Side-chain swaps in a minibinder against ATP synthase subunit delta

The starting design was a helical minibinder of 64 residues, lying with its second helix against a helical face of ATP synthase subunit delta from Pseudomonadota. All structures and outcomes here were computed predictions, untested by experiment.

The target sequence: MAELASIARPYAQAVFELAKDSGHYGPWSEALEFLATVAADKDMAALFSNPRVSRQQAADIVIELLGEGVGDEPKNLVRLLAQNRRLQALSAILKQYELLRAEAERTIRAELESALPISDEEQRRIAGALKTRLGREVELVVTTNRELVGGAVIRAGDLVIDGSIRARLERLAAAVSA

The starting binder: MSRKERAYERFLERFERALRELIRRRSDEEELRELYERYKIIVAIKFGLEYIPALKEAFEEILA

Co-folded model of the target and the binder:
Amino acid sequence: MAELASIARPYAQAVFELAKDSGHYGPWSEALEFLATVAADKDMAALFSNPRVSRQQAADIVIELLGEGVGDEPKNLVRLLAQNRRLQALSAILKQYELLRAEAERTIRAELESALPISDEEQRRIAGALKTRLGREVELVVTTNRELVGGAVIRAGDLVIDGSIRARLERLAAAVSA
Amino acid sequence: MSRKERAYERFLERFERALRELIRRRSDEEELRELYERYKIIVAIKFGLEYIPALKEAFEEILA
Repeated sequence: MAELASIARPYAQAVFELAKDSGHYGPWSEALEFLATVAADKDMAALFSNPRVSRQQAADIVIELLGEGVGDEPKNLVRLLAQNRRLQALSAILKQYELLRAEAERTIRAELESALPISDEEQRRIAGALKTRLGREVELVVTTNRELVGGAVIRAGDLVIDGSIRARLERLAAAVSA
Repeated sequence: MSRKERAYERFLERFERALRELIRRRSDEEELRELYERYKIIVAIKFGLEYIPALKEAFEEILA
């Protein structure tokens, strides 16, 4: 349903940001898969729509199913969704989280250290060139580093492109000695 | 101050900086509210529902 997808979007984005900050997408995938399964169960869906079941009671039941081995964050998500009567959005939240996760895992994070500030236009040009060279989407993270004499250093996974003046002098010195 | 409270303060400071940047760029009200809603959800998940009131106060104060 388009309406459930719209409701789910901010929750999926928030969970994705938390997973990205922690560096661990897998645990959230596991938690959301379980929660979506619970929410899709016919008896649980009836429970969530029952006016005799309070928002707190619905949250407590789902949290008990998660168990003591699950950390506080998935439980807090359940409390928040229950408070807003949005537990039925869990399947859409999972779907959108997994799309965000898949895109993030296809993307290489490239760190650019530069002696000078890099304009937005230059950043896009560099990212485009890296995308072409690496064959993957690139997320460019730019840092100004005063310790660089001039030029820039790019690090992306195993790739290092050292355009600093120190590296240029070293390459020249090596070529002359050969 | 507890480790959780220090972590929350860093999140609140991060929110305040992001909000002020959007205001500096003359972002529309929808964009400002989307930022607040995103941080509200993050705060609720990471710290708990009881941490939302301070975030709401910060949002309203900066917009005032």

The binder's Ile41, Ile42, Ala44 and Ile45 covered a largely nonpolar patch including the target's Pro10, Tyr11, Ala14, Leu18, Leu77 and Leu80. The binder's Lys46 leaned on Leu18, and Leu49, on its third helix, reached Leu80.

The first trial put tyrosine in place of the binder's Arg38, which only grazed the target's Glu17, and phenylalanine in place of Leu49. The design ranked higher and became the running best, carrying both swaps forward. Tyr38 lay against the target's Gln13 and Ala14, hydrogen bonding to Glu17 and the Gln13 backbone, while Phe49 spread over Arg79 and Leu80. The binder's Arg14 also gained a salt bridge to Glu17. Either ring might have helped by covering more surface.

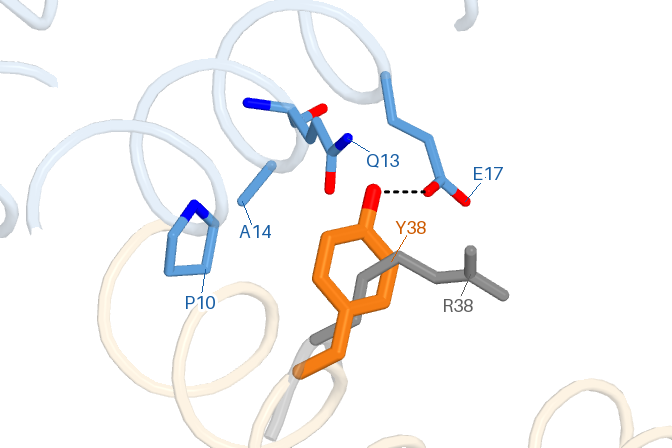
Tyrosine in place of Arg38 near the target's Pro10, Gln13, Ala14 and Glu17, with the old side chain gray, the new one orange and target residues blue. Only one of the repeated predictions is pictured each time, with dashes for its possible hydrogen bonds; the discussion ignores those that don't recur across predictions.

The second trial placed phenylalanine at the binder's Arg14, which paired with the target's Glu17 and Asp21, and arginine at Phe49, which rested on Arg79 and Leu80. It scored below the running best. Phe14 found no steady partner, and Arg49 left its patch to hydrogen bond with the target's Gln83. Lost salt bridges, lost nonpolar cover, or both could have been responsible.

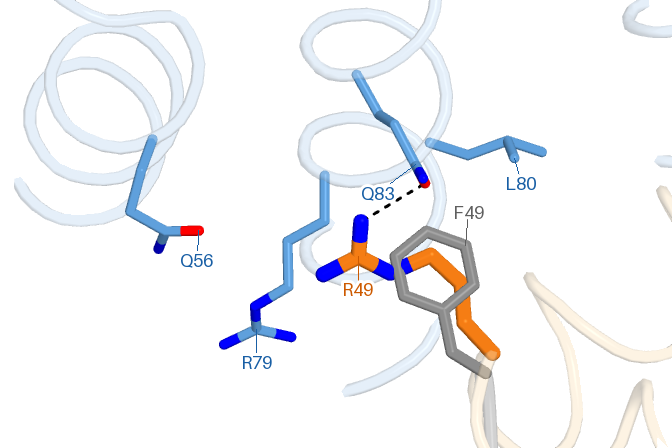
Arginine in place of Phe49, with the target's Gln56, Arg79, Leu80 and Gln83.

Next came phenylalanine in place of the binder's Ile41, which sat among the target's Pro10, Tyr11, Ala14 and Leu80. Predicted binding fell sharply. The ring kept the other neighbors but missed Ala14, and the binder's Tyr38 lost both Ala14 and its bond to the Gln13 backbone. The site probably lacked room for a rigid ring.

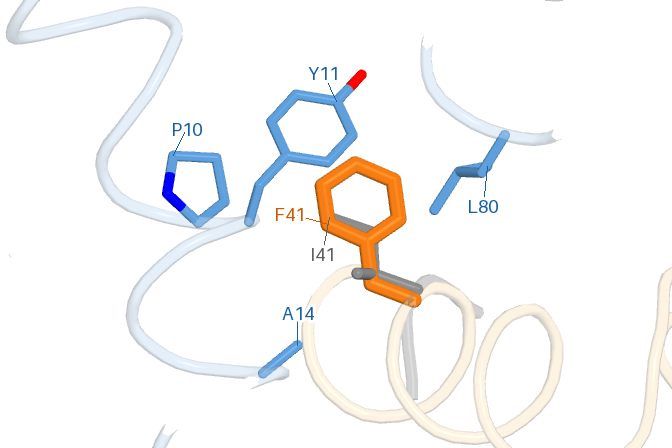
Phenylalanine in place of Ile41, with the target's Pro10, Tyr11, Ala14 and Leu80.

The fourth trial combined arginine in place of Phe49, over the target's Arg79 and Leu80, with tyrosine in place of Lys46, which touched Leu18 and formed a salt bridge with Glu73. This pair ranked far lower. Tyr46 reached the same target residues but had no charge to offer Glu73, and Arg49 again turned to Gln83. The binder's Tyr38 lost its hydrogen bonds too, so the cost may have been spread across the interface.

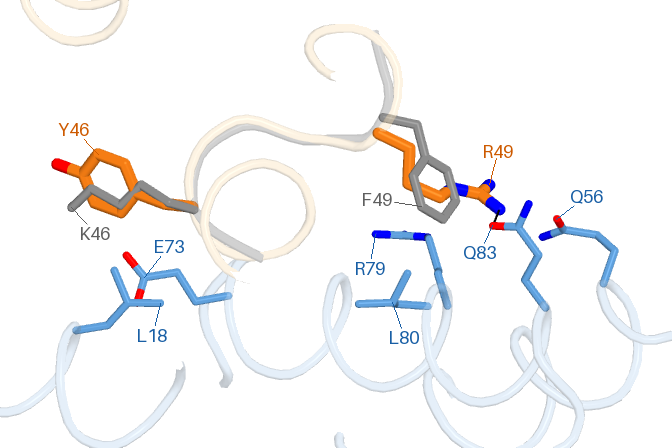
Arginine in place of Phe49 and tyrosine in place of Lys46, with the target's Leu18, Gln56, Glu73, Arg79, Leu80 and Gln83.

Phenylalanine then went in place of Tyr8, a residue on the binder's first helix with no steady target contact. The design scored level with the running best, and Tyr8 stayed. Phe8 made no steady contact either, so the hydroxyl apparently mattered little. A contact between the binder's Ile45 and the target's Leu80 disappeared without evident cost.

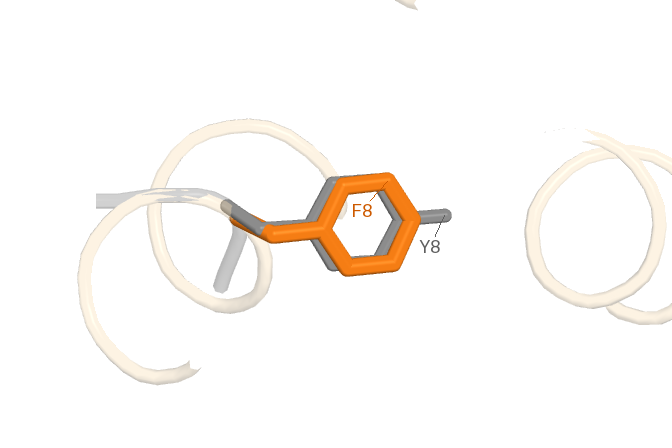
Phenylalanine in place of Tyr8, with no target residue near enough to draw.

The sixth trial put histidine in place of Arg14, the partner of the target's Glu17 and Asp21, and leucine in place of Tyr38, which touched Gln13, Ala14 and Glu17. It was predicted to bind much worse. Leu38 still covered Gln13 and Ala14 but could not make tyrosine's hydrogen bonds. His14, shorter than arginine and mostly uncharged, held no steady contact. Together the swaps removed the polar links to Glu17, a plausible cause of the drop.

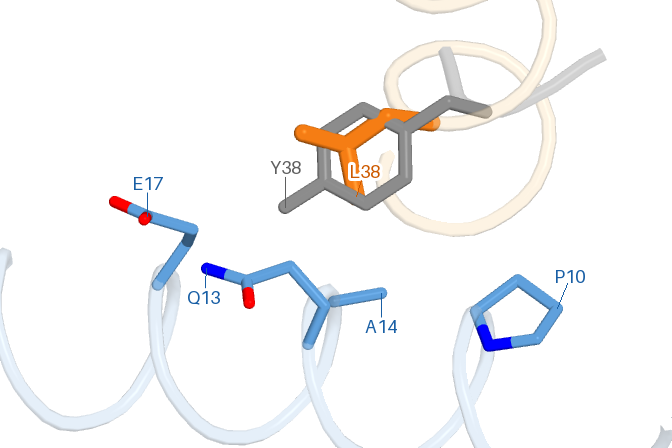
Leucine in place of Tyr38, with the target's Pro10, Gln13, Ala14 and Glu17.

Another trial tried histidine at Tyr38, beside the target's Gln13, Ala14 and Glu17, along with leucine in place of Ile45. That isoleucine touched the target's Leu18, Trp28, Glu73, Leu77 and Leu80, with a backbone hydrogen bond to Asn76. The result ranked lower. His38 kept a bond to Glu17 but lost Ala14. Leu45 held Leu18, Asn76 and Leu77 but gave up the rest, and the binder's Lys46 parted from Glu73. Poorer fit at either position could have explained it.

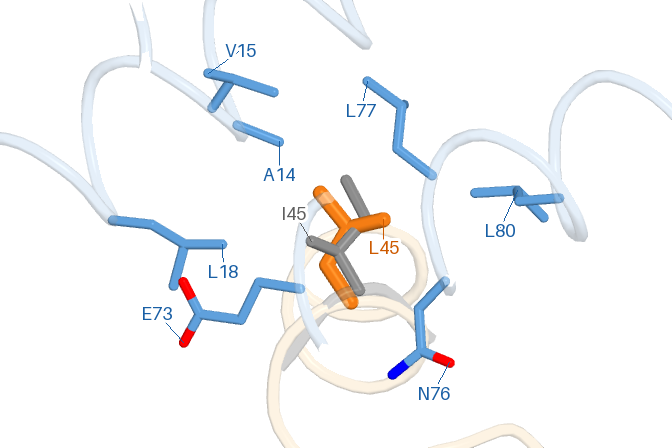
Leucine in place of Ile45, with the target's Ala14, Val15, Leu18, Glu73, Asn76, Leu77 and Leu80.

In the eighth trial, histidine stood in place of the binder's Phe47, which merely brushed the target's Asn76. The swap was predicted to diminish binding greatly. His47 had no steady target contact, and the interface changed too little to explain such a fall. Perhaps the nonpolar ring had supported the binder's own fold.

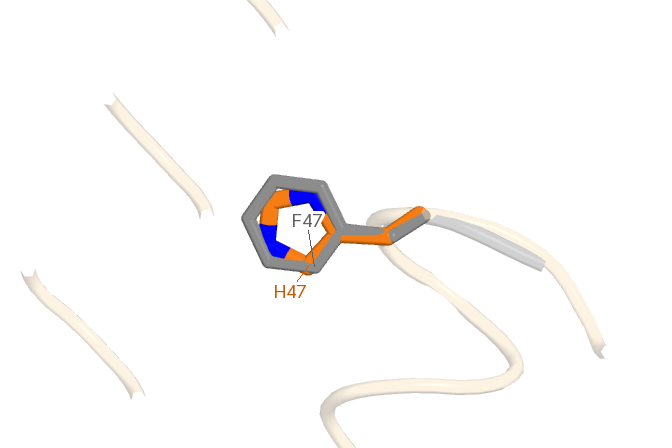
Histidine in place of Phe47, with no target residue close enough to show.

Arginine then returned in place of Tyr38, removing the ring that lay on the target's Gln13 and Ala14 and bonded to Glu17. The ranking hardly moved, and Tyr38 was kept. Arg38 now covered Gln13 and Ala14 and made a salt bridge with Glu17. Because this variant differed from the start only by Phe49, it pointed to that phenylalanine as the main source of the first trial's gain.

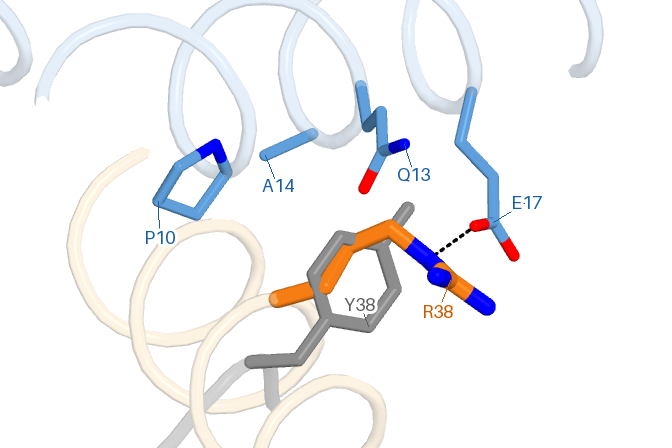
Arginine in place of Tyr38, with the target's Pro10, Gln13, Ala14 and Glu17.

The tenth trial set methionine in place of Ile45, the binder's contact with the target's Trp28 and the surrounding leucines. It scored below the running best. Met45 reached toward Ala14 and Val15, keeping Leu18 and Leu77 but leaving Trp28, Glu73 and Leu80. The binder's Lys46 traded Glu73 for Asp21, which Arg14 released. Leucine had also missed Trp28, suggesting that isoleucine's particular branched shape suited this pocket.

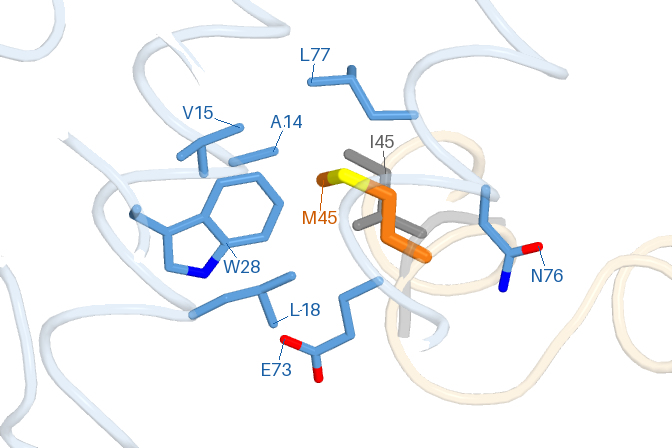
Methionine in place of Ile45, with the target's Ala14, Val15, Leu18, Trp28, Glu73, Asn76 and Leu77.

Next, tyrosine went in place of Gly48, in the loop after the binder's second helix, where it lightly touched the target's Asn76. The design ranked far lower. It could not be placed on the target with confidence, so no new contacts could be read. Glycine allows backbone turns that other residues resist, and a large ring may have strained the loop or crowded the target.

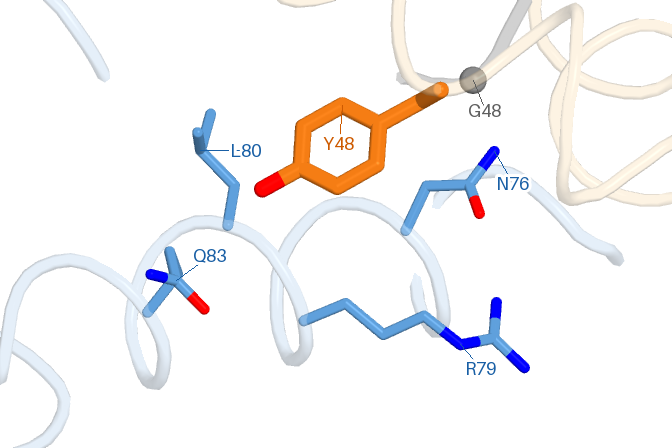
Tyrosine in place of Gly48, laid onto the earlier design's pose, with the target's Asn76, Arg79, Leu80 and Gln83.

The twelfth trial paired tyrosine in place of Ala44, which rested on the target's Leu80, with leucine in place of Gly48, beside Asn76. Predicted binding was far worse. Again the binder's position was too uncertain to interpret. Added bulk at a close approach was a reasonable suspect, though losing the glycine might have sufficed without any harm from Tyr44.

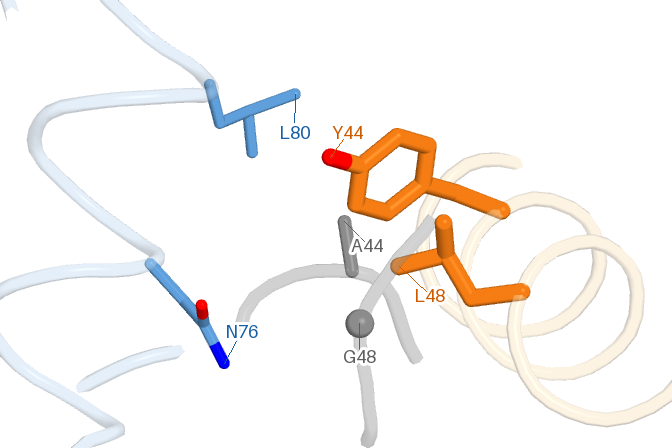
Tyrosine in place of Ala44 and leucine in place of Gly48, laid onto the earlier design's pose, with the target's Asn76 and Leu80.

Proline then went in place of Arg14, which bridged the target's Glu17 and Asp21, and leucine in place of Ile41, which touched Pro10, Tyr11, Ala14 and Leu80. The variant scored far below the running best. Pro14 had no steady contact, Leu41 retained only Pro10 and Tyr11, and the binder's Tyr38 lost its hydrogen bonds. Proline may have disrupted the first helix, and leucine seemed to fill its site poorly, but their effects could not be separated.

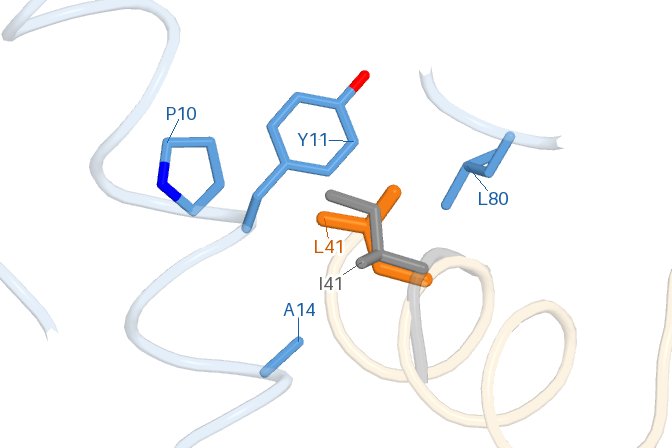
Leucine in place of Ile41, with the target's Pro10, Tyr11, Ala14 and Leu80.

The fourteenth trial used phenylalanine in place of Tyr38, removing the hydroxyl from a residue that hydrogen bonded to the target's Glu17 and Gln13 backbone. Predicted binding was essentially unchanged, and the tyrosine remained. Phe38 still lay on Gln13 and Ala14 without those bonds, so they were probably dispensable, at least with the binder's Arg14 present.

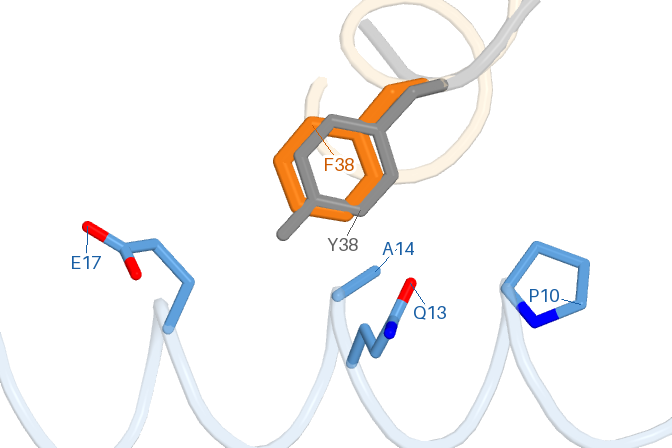
Phenylalanine in place of Tyr38, with the target's Pro10, Gln13, Ala14 and Glu17.

Then came methionine in place of the binder's Ile42, which touched the target's Ala14 and Leu18. The swap was predicted to boost binding, and this design became the running best. Met42 kept both contacts and extended along Glu17. The binder's Tyr38 also settled against Glu17, while giving up its bond to the Gln13 backbone. A long, flexible side chain likely followed this stretch of the target helix more closely.

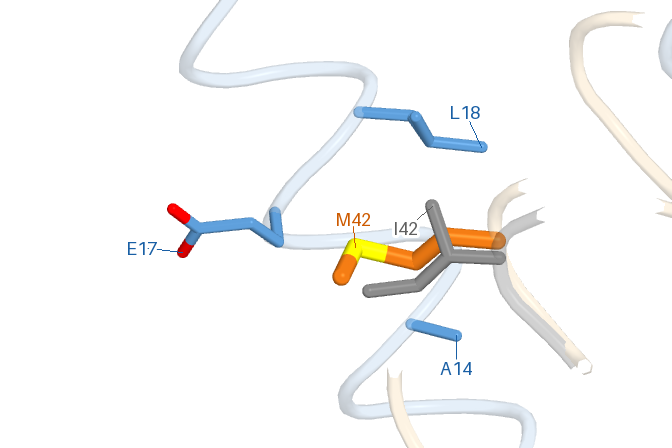
Methionine in place of Ile42, with the target's Ala14, Glu17 and Leu18.

That design, carrying Tyr38, Met42 and Phe49, was the best overall. It ranked far above the start, with a confidently predicted interface.

Its sequence: MSRKERAYERFLERFERALRELIRRRSDEEELRELYEYYKIMVAIKFGFEYIPALKEAFEEILA

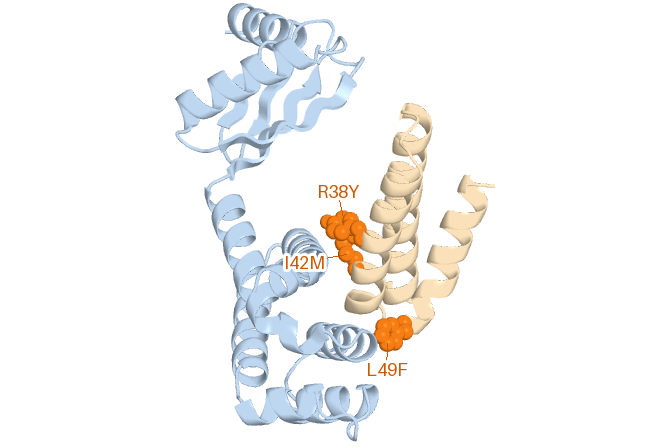
The whole final complex, with the target pale blue, the binder pale orange and side chains that differ from the start as orange spheres.

For this target, the predictions favored a closely fitted nonpolar center: isoleucine at binder position 41 against Pro10, Tyr11, Ala14 and Leu80, and isoleucine at 45 against Leu18, Trp28 and Leu77. Beside these, they favored methionine at 42 along Ala14, Glu17 and Leu18, and phenylalanine at 49 over Arg79 and Leu80. Position 38 accepted tyrosine, phenylalanine or arginine lying across Gln13 and Ala14.

At the acidic rim, the favored designs kept the binder's Arg14 facing Glu17 and Asp21 and its Lys46 facing Glu73, and they left Ala44 small, although these positions were changed only alongside others. The predictions argued against a ring at 41, methionine at 45, histidine in place of Phe47, and bulky side chains in place of Gly48.